Side-chain changes in a minibinder against a DUF695 protein

The target was a DUF695 domain-containing protein from Chryseobacterium, possibly a single domain of it. Its site combined a face of beta strands with neighbouring loops and helical turns, offering aromatic, aliphatic and charged side chains.

Target sequence: MGTKSNFNDSKITLIDSKKEIRESDGNFNQMILFEVKEDISIEELKDYCKFVKSDYTDGHFQILVFFNNSSAARFPDNPLTALYNEENDLKNIKAIYTLNNVNGYSKLDFYEKNNWESLAQTSDID

Starting 66-residue minibinder: LKTRAEEALDKVADLVGSFTAEEVKRIAKALSKVFEVDVEESEDSLILTFYRDGKEIRKIEFKKKQ

The two are predicted to dock like this:
């Protein structure tokens, strides 16, 4: 039986994923793009990220970017940062989850409105 | 419309120690699209200095692996 959660994730849709193999050790960095419903709560995202963390024990560095609509979901030029700099991108970002398996960094940045108009509410994900 | 990228600088500072110098340079290049960034490379480190309006707002040191 797989490790996939039995969450009701009707508000969260996987859009795309990109994996980059690190030359230094053959491990990988990964970015995953999602669409979320506008009414998704920080608690719903925290629960989802806990599942992701428990299911994804491989890899070096992973970033999940949660967009308000699927047509806005795109990779930045360098996925290691999840750094978007255009207003149109930032207005469509609801949350970012960053996980580093090497140093234990695991934090969800949730934006009350979006990344353009709100500061992050940052939560540890255990 | 304040500096969502400044939030990113704190995150970068917490993460750089797990990356190689090459990965840190790629991160710095991406950040240069948002910030004025100087990258100083010495024998044993990379120092990233970030400016806003000509004033230093953050400095991040990455020590190269020996």
């Amino acid at each position: 039986m797989g490790t996939k959660s039995n969450f009701n994730d009707s508000k969260i849709t996987l859009i795309d994923s990109k994996k980059e193999i690190r030359e230094s050790d053959g491990n990988f960095n990964q970015m995953i793009l999602f669409e979320v419903k506008e009414d998704i709560s920080i608690e719903e995202l925290k629960d989802y990220c806990k599942f992701v963390k428990s299911d994804y024990t491989d890899g070096h560095f992973q970033i999940l970017v949660f967009f308000n609509n699927s047509s806005a979901a795109r990779f930045p030029d360098n996925p290691l940062t999840a750094l978007y700099n255009e207003e149109n991108d930032l207005k469509n970002i609801k949350a970012i989850y960053t996980l580093n398996n090497v140093n234990g960094y695991s934090k969800l940045d949730f934006y009350e409105k979006n990344n353009w108009e709100s500061l992050a509410q940052t939560s540890d994900i255990d | 419309l304040k500096t969502r990228a400044e939030e990113a600088l704190d995150k970068v500072a917490d993460l750089v120690g797990s990356f190689t110098a090459e990965e840190v340079k790629r991160i710095a290049k991406a950040l240069s699209k948002v910030f004025e960034v100087d990258v100083e490379e010495s024998e044993d480190s990379l120092i990233l200095t970030f400016y806003r309006d000509g004033k230093e707002i953050r400095k991040i040191e990455f020590k190269k692996k020996q």

The binder initially met the site with two helices. On the first, K11 formed a salt bridge with target D109, and L15 rested against target F61, N100 and Y105. F19, in the connecting loop, also touched target F61, while the second helix lay along target residues 77 to 85. Every structure and binding outcome here came from computation rather than experiment. Each mutant was built from and compared with the template, meaning the best design up to that point.

After L1->M + K11->R, the binder was predicted to hold the target more loosely than the template did. Position 1 had no lasting contact either way. Arginine kept the salt bridge to target D109 and touched I96, but lost lysine's hydrogen bond to target T98, suggesting that charge alone was not enough. Neither mutation was kept.

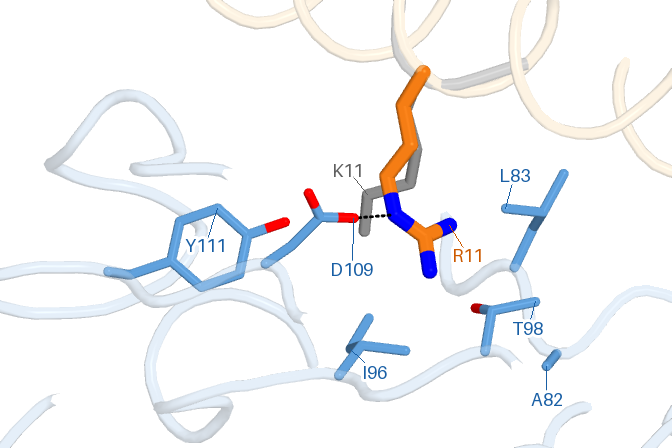
K11->R near target I96, T98 and D109, with the old binder laid onto the new pose, the old side chain gray, the new one orange and target residues blue. Only one of the repeated predictions is pictured each time, with dashes for its possible hydrogen bonds; the text follows the consensus of the predictions, so the two can differ.

Following A5->Y + A8->M + T20->S, predicted affinity increased relative to the template. In the first helix, A8 had only grazed target L83, whereas the longer methionine packed against target N85. Y5 made no steady contact, and S20, like threonine, just brushed target R22 and S24. Methionine's reach was a plausible cause, though it was not tested alone. This mutant became the template.

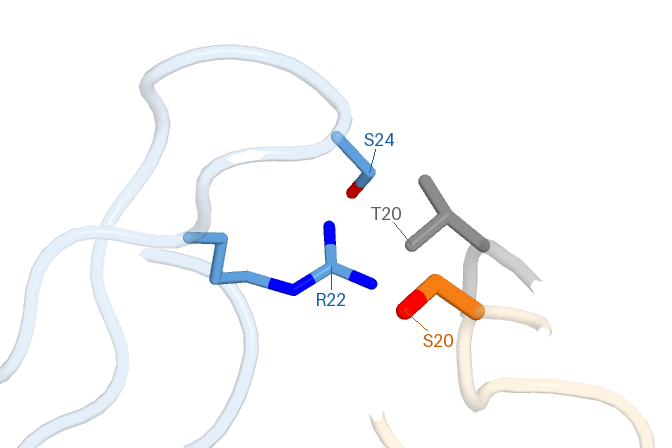
T20->S beside target R22 and S24.

For S18->Q + R26->L, the prediction was much worse binding, and the mutant was discarded. S18 had hydrogen bonded to target H60 and N100, and R26 had paired with target E20. The mutant could not be placed reliably on the target, so its contacts offered no explanation.

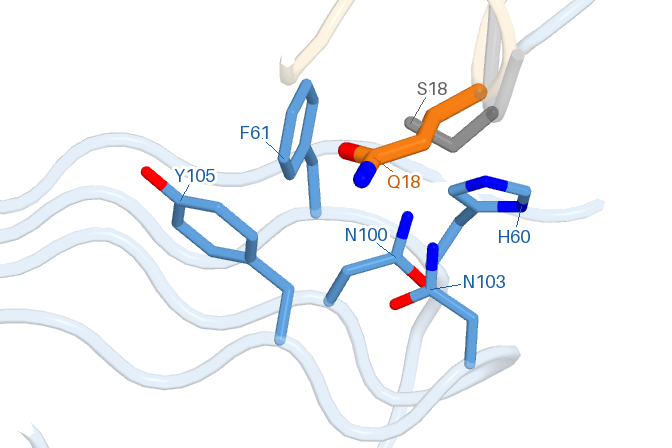
S18->Q near target H60, F61 and N100.

In modelled binding, L15->F + E23->L + L31->M made the binder far inferior to the template. No dependable arrangement emerged. L15 had fitted against target F61, T98 and Y105, where a rigid ring may have been too bulky, and leucine could not reproduce binder E23's salt bridge to target R22. L31 had made little contact.

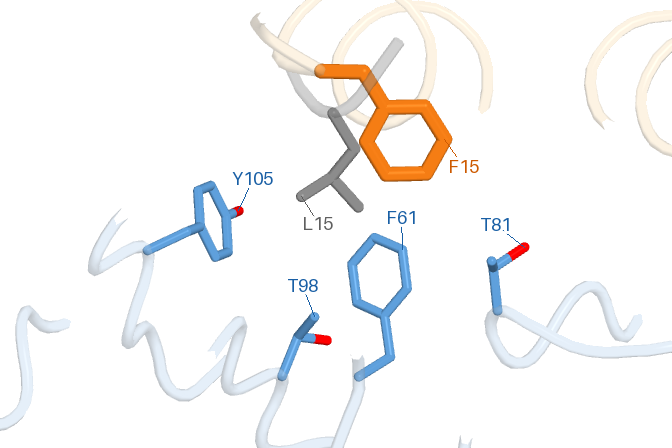
L15->F among target F61, T98 and Y105, with the mutant laid onto the template's pose.

With K2->H + L15->D + F19->Q, the modelled complex seemed far more loosely bound, and its geometry was uncertain. K2 had been peripheral, but L15 and F19 had both covered target F61. Polar replacements probably suited that ring poorly, especially aspartate, whose charge is costly to remove from water.

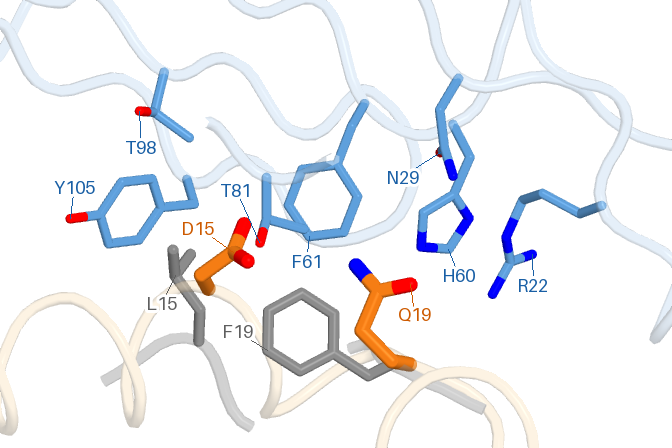
L15->D + F19->Q near target F61, T81 and Y105, with the mutant laid onto the template's pose.

After L15->I + A30->S, the binder was expected to hold on about as tightly as the template, which stayed in place. Isoleucine retained target F61 and Y105, lost T98 and gained a backbone hydrogen bond to target N100. Position 30 exchanged packing on target N78 for a backbone hydrogen bond to N85. These trades may have balanced.

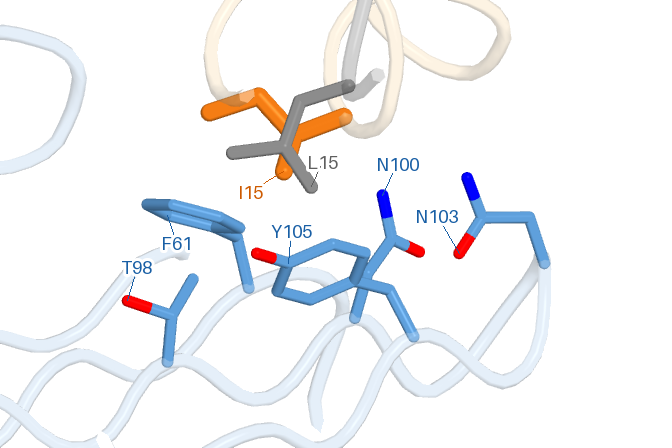
L15->I among target F61, N100 and Y105.

Following G17->N + F19->Y + L31->F, computed affinity rose above the template's. Tyrosine preserved the aromatic packing on target F61 and T81, while neither N17 nor F31 made steady contact. Nearby, binder D14 gained a hydrogen bond to target Y105, and S18 touched target F61 and switched a hydrogen bond from N100 to N103. The benefit may therefore have been indirect. All three mutations were carried forward.

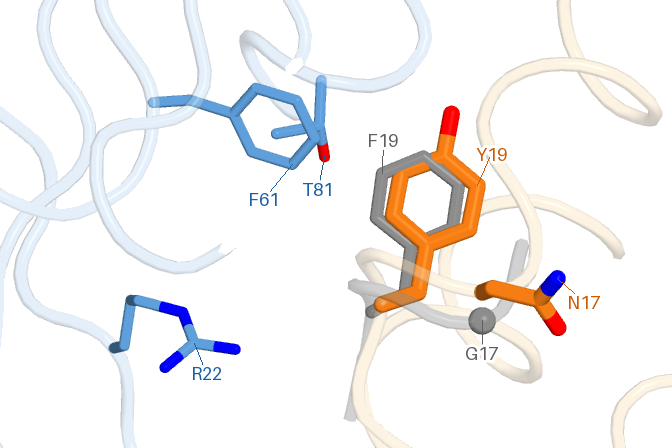
F19->Y + G17->N with target R22, F61 and T81.

For E7->N + K11->L + Y19->R, much worse binding was predicted. Leucine gave up the salt bridge to target D109, the binder shifted, and L15 left target T98 and Y105. N7 found additional hydrogen bonds to the target backbone at N115 and S118, and R19 found one at target L80, but these apparently did not compensate.

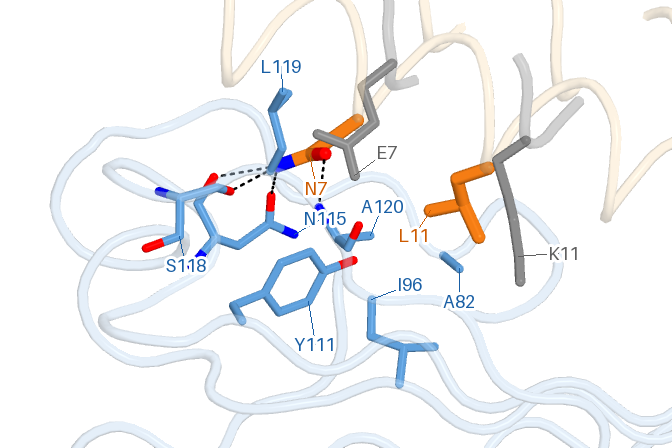
E7->N + K11->L near target I96, Y111, L119 and A120.

In predicted binding, S18->T + R26->I made the binder superior to the template, which it replaced. Threonine, a serine with an added methyl group, hydrogen bonded to target N100 and packed against N100, V102 and N103. In the second helix, isoleucine kept arginine's contact with target P79 and added T81. Binder Y5 also engaged target Y84, N85 and E87. Compact branched residues seemed to fit where the glutamine and leucine pair had not, although neither mutation could be credited alone.

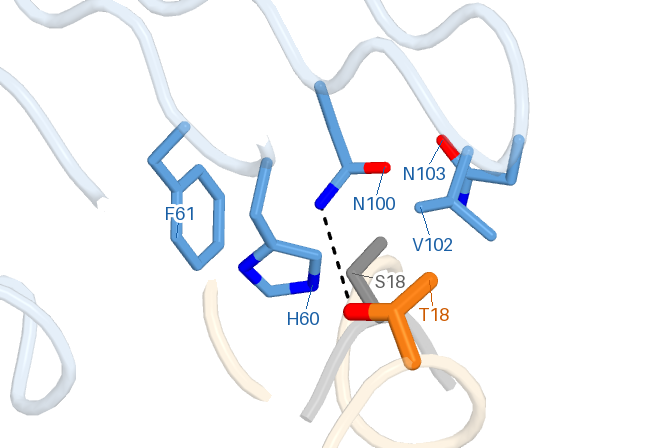
S18->T beside target H60, N100, V102 and N103.

With R4->M + K11->L + A30->Y, the complex seemed much more loosely bound in the prediction, which gave no trustworthy placement. R4 had hydrogen bonded to the backbone of target L90 and lain against Y111 and W116, while K11 had bonded to target T98 and D109. Nonpolar side chains could not supply those bonds, and tyrosine may have crowded alanine's place beside target N78 and Y84.

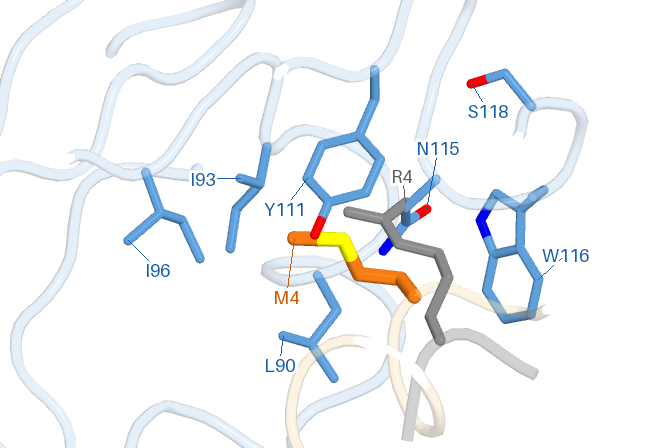
R4->M near target L90, Y111 and W116.

After R4->V + L15->W + Y19->I, the binder was predicted to hold on far more loosely than the template, with its position unresolved. Valine was probably too short to replace arginine, and tryptophan possibly too large for the space beside target F61 and Y105. Isoleucine also removed the tyrosine that had hydrogen bonded to the backbone of target T81.

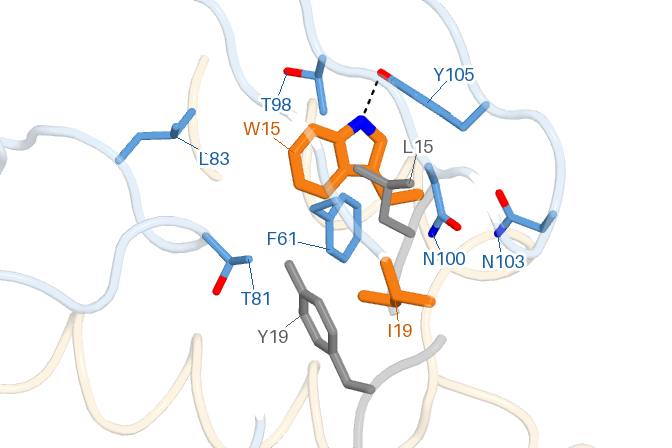
L15->W + Y19->I around target F61, T81 and Y105.

Following I26->R + I27->V + K33->E, computed affinity fell sharply. R26 paired with target E20 and V27 touched target A82, but position 33 lost both its packing on target Y84 and its salt bridge to E86. Binder Y5 also left target Y84. Placing glutamate near an acidic loop may have unsettled this region.

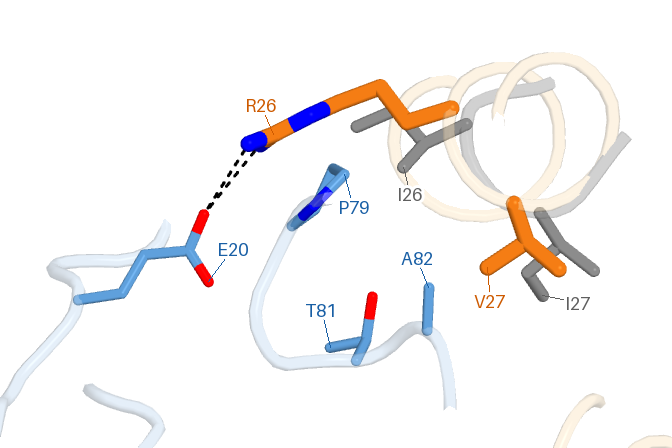
I26->R + I27->V near target E20, P79, T81 and A82.

For K2->I + L15->S, the expectation was much worse binding. K2 had scarcely reached target L119, making position 15 the likelier cause. Serine still touched target F61 and hydrogen bonded to N100, but no longer reached Y105. A polar bond seemed a poor substitute for leucine's nonpolar bulk.

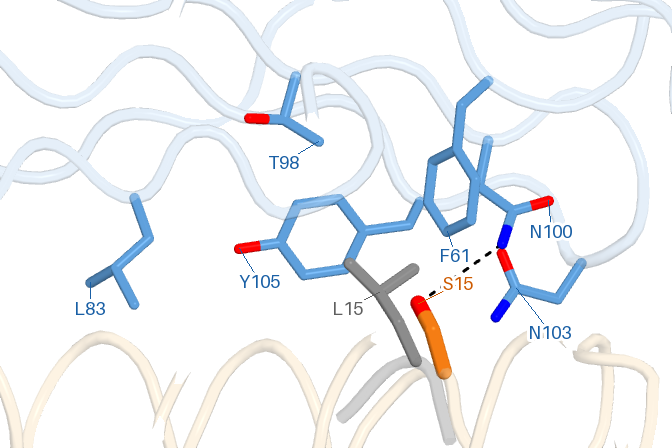
L15->S among target F61, N100 and Y105.

In computed binding, E7->W + D14->W + I27->Y left the binder far inferior to the template. The rings all found partners: W7 traded target L119 for T122, W14 added target K107 to Y105, and Y27 covered target T81 to L83, a stretch isoleucine had hardly reached. However, binder Y5 lost target Y84 and N85, suggesting that local bulk disturbed the fit elsewhere.

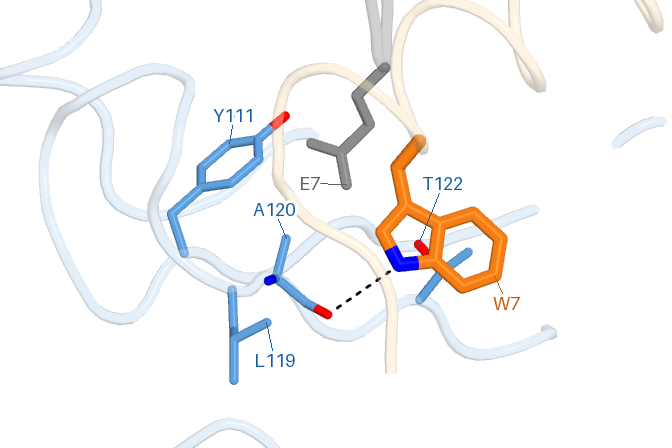
E7->W beside target L119, A120 and T122.

With T3->E + R4->Y + K11->N, the predicted complex seemed far more loosely bound and had no well-defined orientation. T3 had been marginal, but R4 and K11 had combined packing with polar bonds. Losing both long, positive side chains while adding an acid probably matched the surface around target D109 poorly.

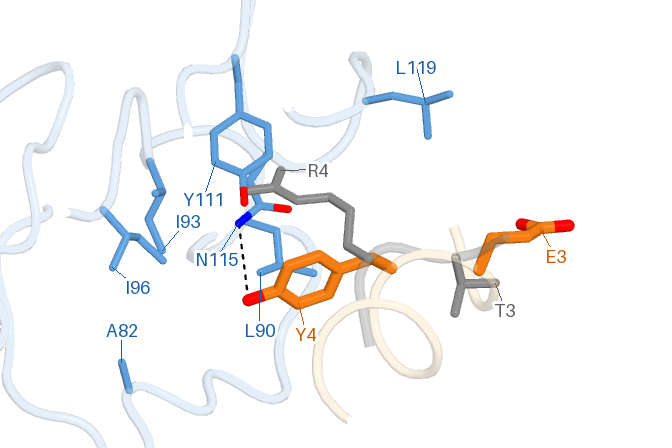
R4->Y + T3->E near target L90, Y111 and L119.

After Y5->L + I26->R + F31->H, the modelled binder held on much more loosely than the template. Leucine retained target W116 but lost tyrosine's hydrogen bonds to the target backbone at N85 and E87. H31 hydrogen bonded to target A82 and N85, and R26 traded target T81 for a salt bridge to target E23. Neither position 5 nor 31 still packed against target Y84, a loss that may have outweighed the new bonds.

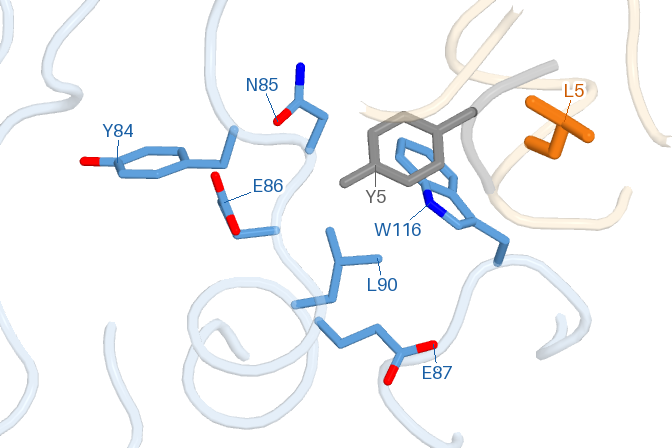
Y5->L among target Y84, N85, E87, L90 and W116.

Following K2->M + D14->I + T18->Y, predicted affinity decreased greatly. M2 made no lasting contact, and I14 kept aspartate's packing on target Y105. Y18 touched target F61 and N103 but lost threonine's contacts with N100 and V102, while binder Y5 again left target Y84. The ring was perhaps too large for this position.

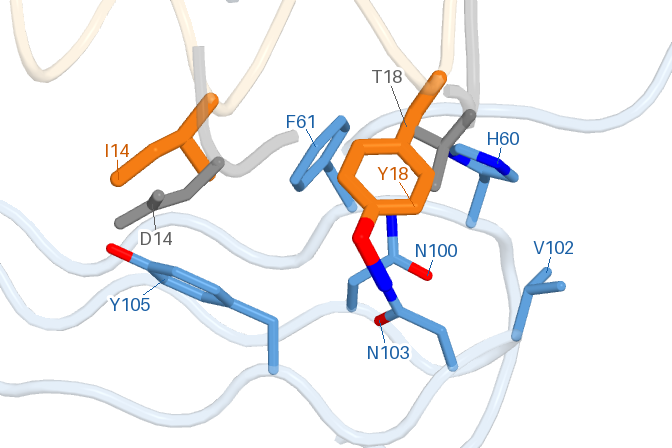
T18->Y + D14->I near target F61, N100, N103 and Y105.

The best design carried A5->Y + A8->M + G17->N + S18->T + F19->Y + T20->S + R26->I + L31->F. It was predicted to bind far better than the starting binder, with a confidently modelled interface.

Final sequence: LKTRYEEMLDKVADLVNTYSAEEVKIIAKAFSKVFEVDVEESEDSLILTFYRDGKEIRKIEFKKKQ

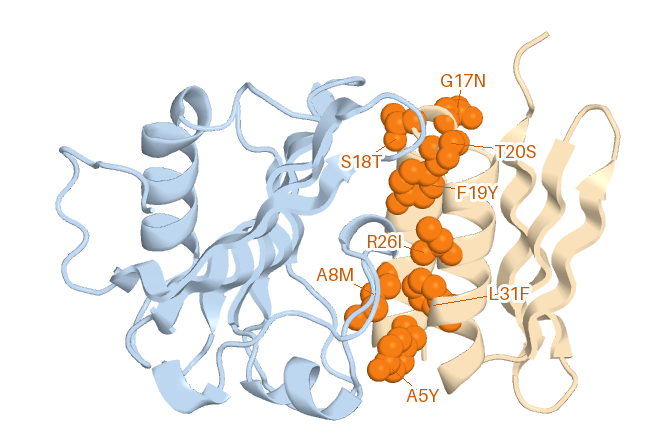
The final complex, with the target pale blue, the binder pale orange and side chains that differ from the start as orange spheres.

Along the binder's first helix, the predictions favored arginine at 4 against target L90, Y111 and W116, tyrosine at 5 and methionine at 8 near target N85 and L90, and lysine at 11 reaching target T98 and D109. Around target F61 and N100, they favored leucine or isoleucine at 15, a small hydroxyl-bearing residue such as threonine at 18, and an aromatic ring at 19. On the second helix, they favored glutamate at 23 opposite target R22, isoleucine at 26 against target P79 and T81, and lysine at 33 opposite target E86, with binder A30, F31 and V34 gathered around target Y84.

The predictions disfavored mutants that removed the positive charges at 4, 11 or 33, made 15 polar or aromatic, put a long or bulky residue at 18, or gained local contacts while loosening the packing around target Y84. Because mutations always came in groups, these preferences were better supported as a pattern than as rules for single residues.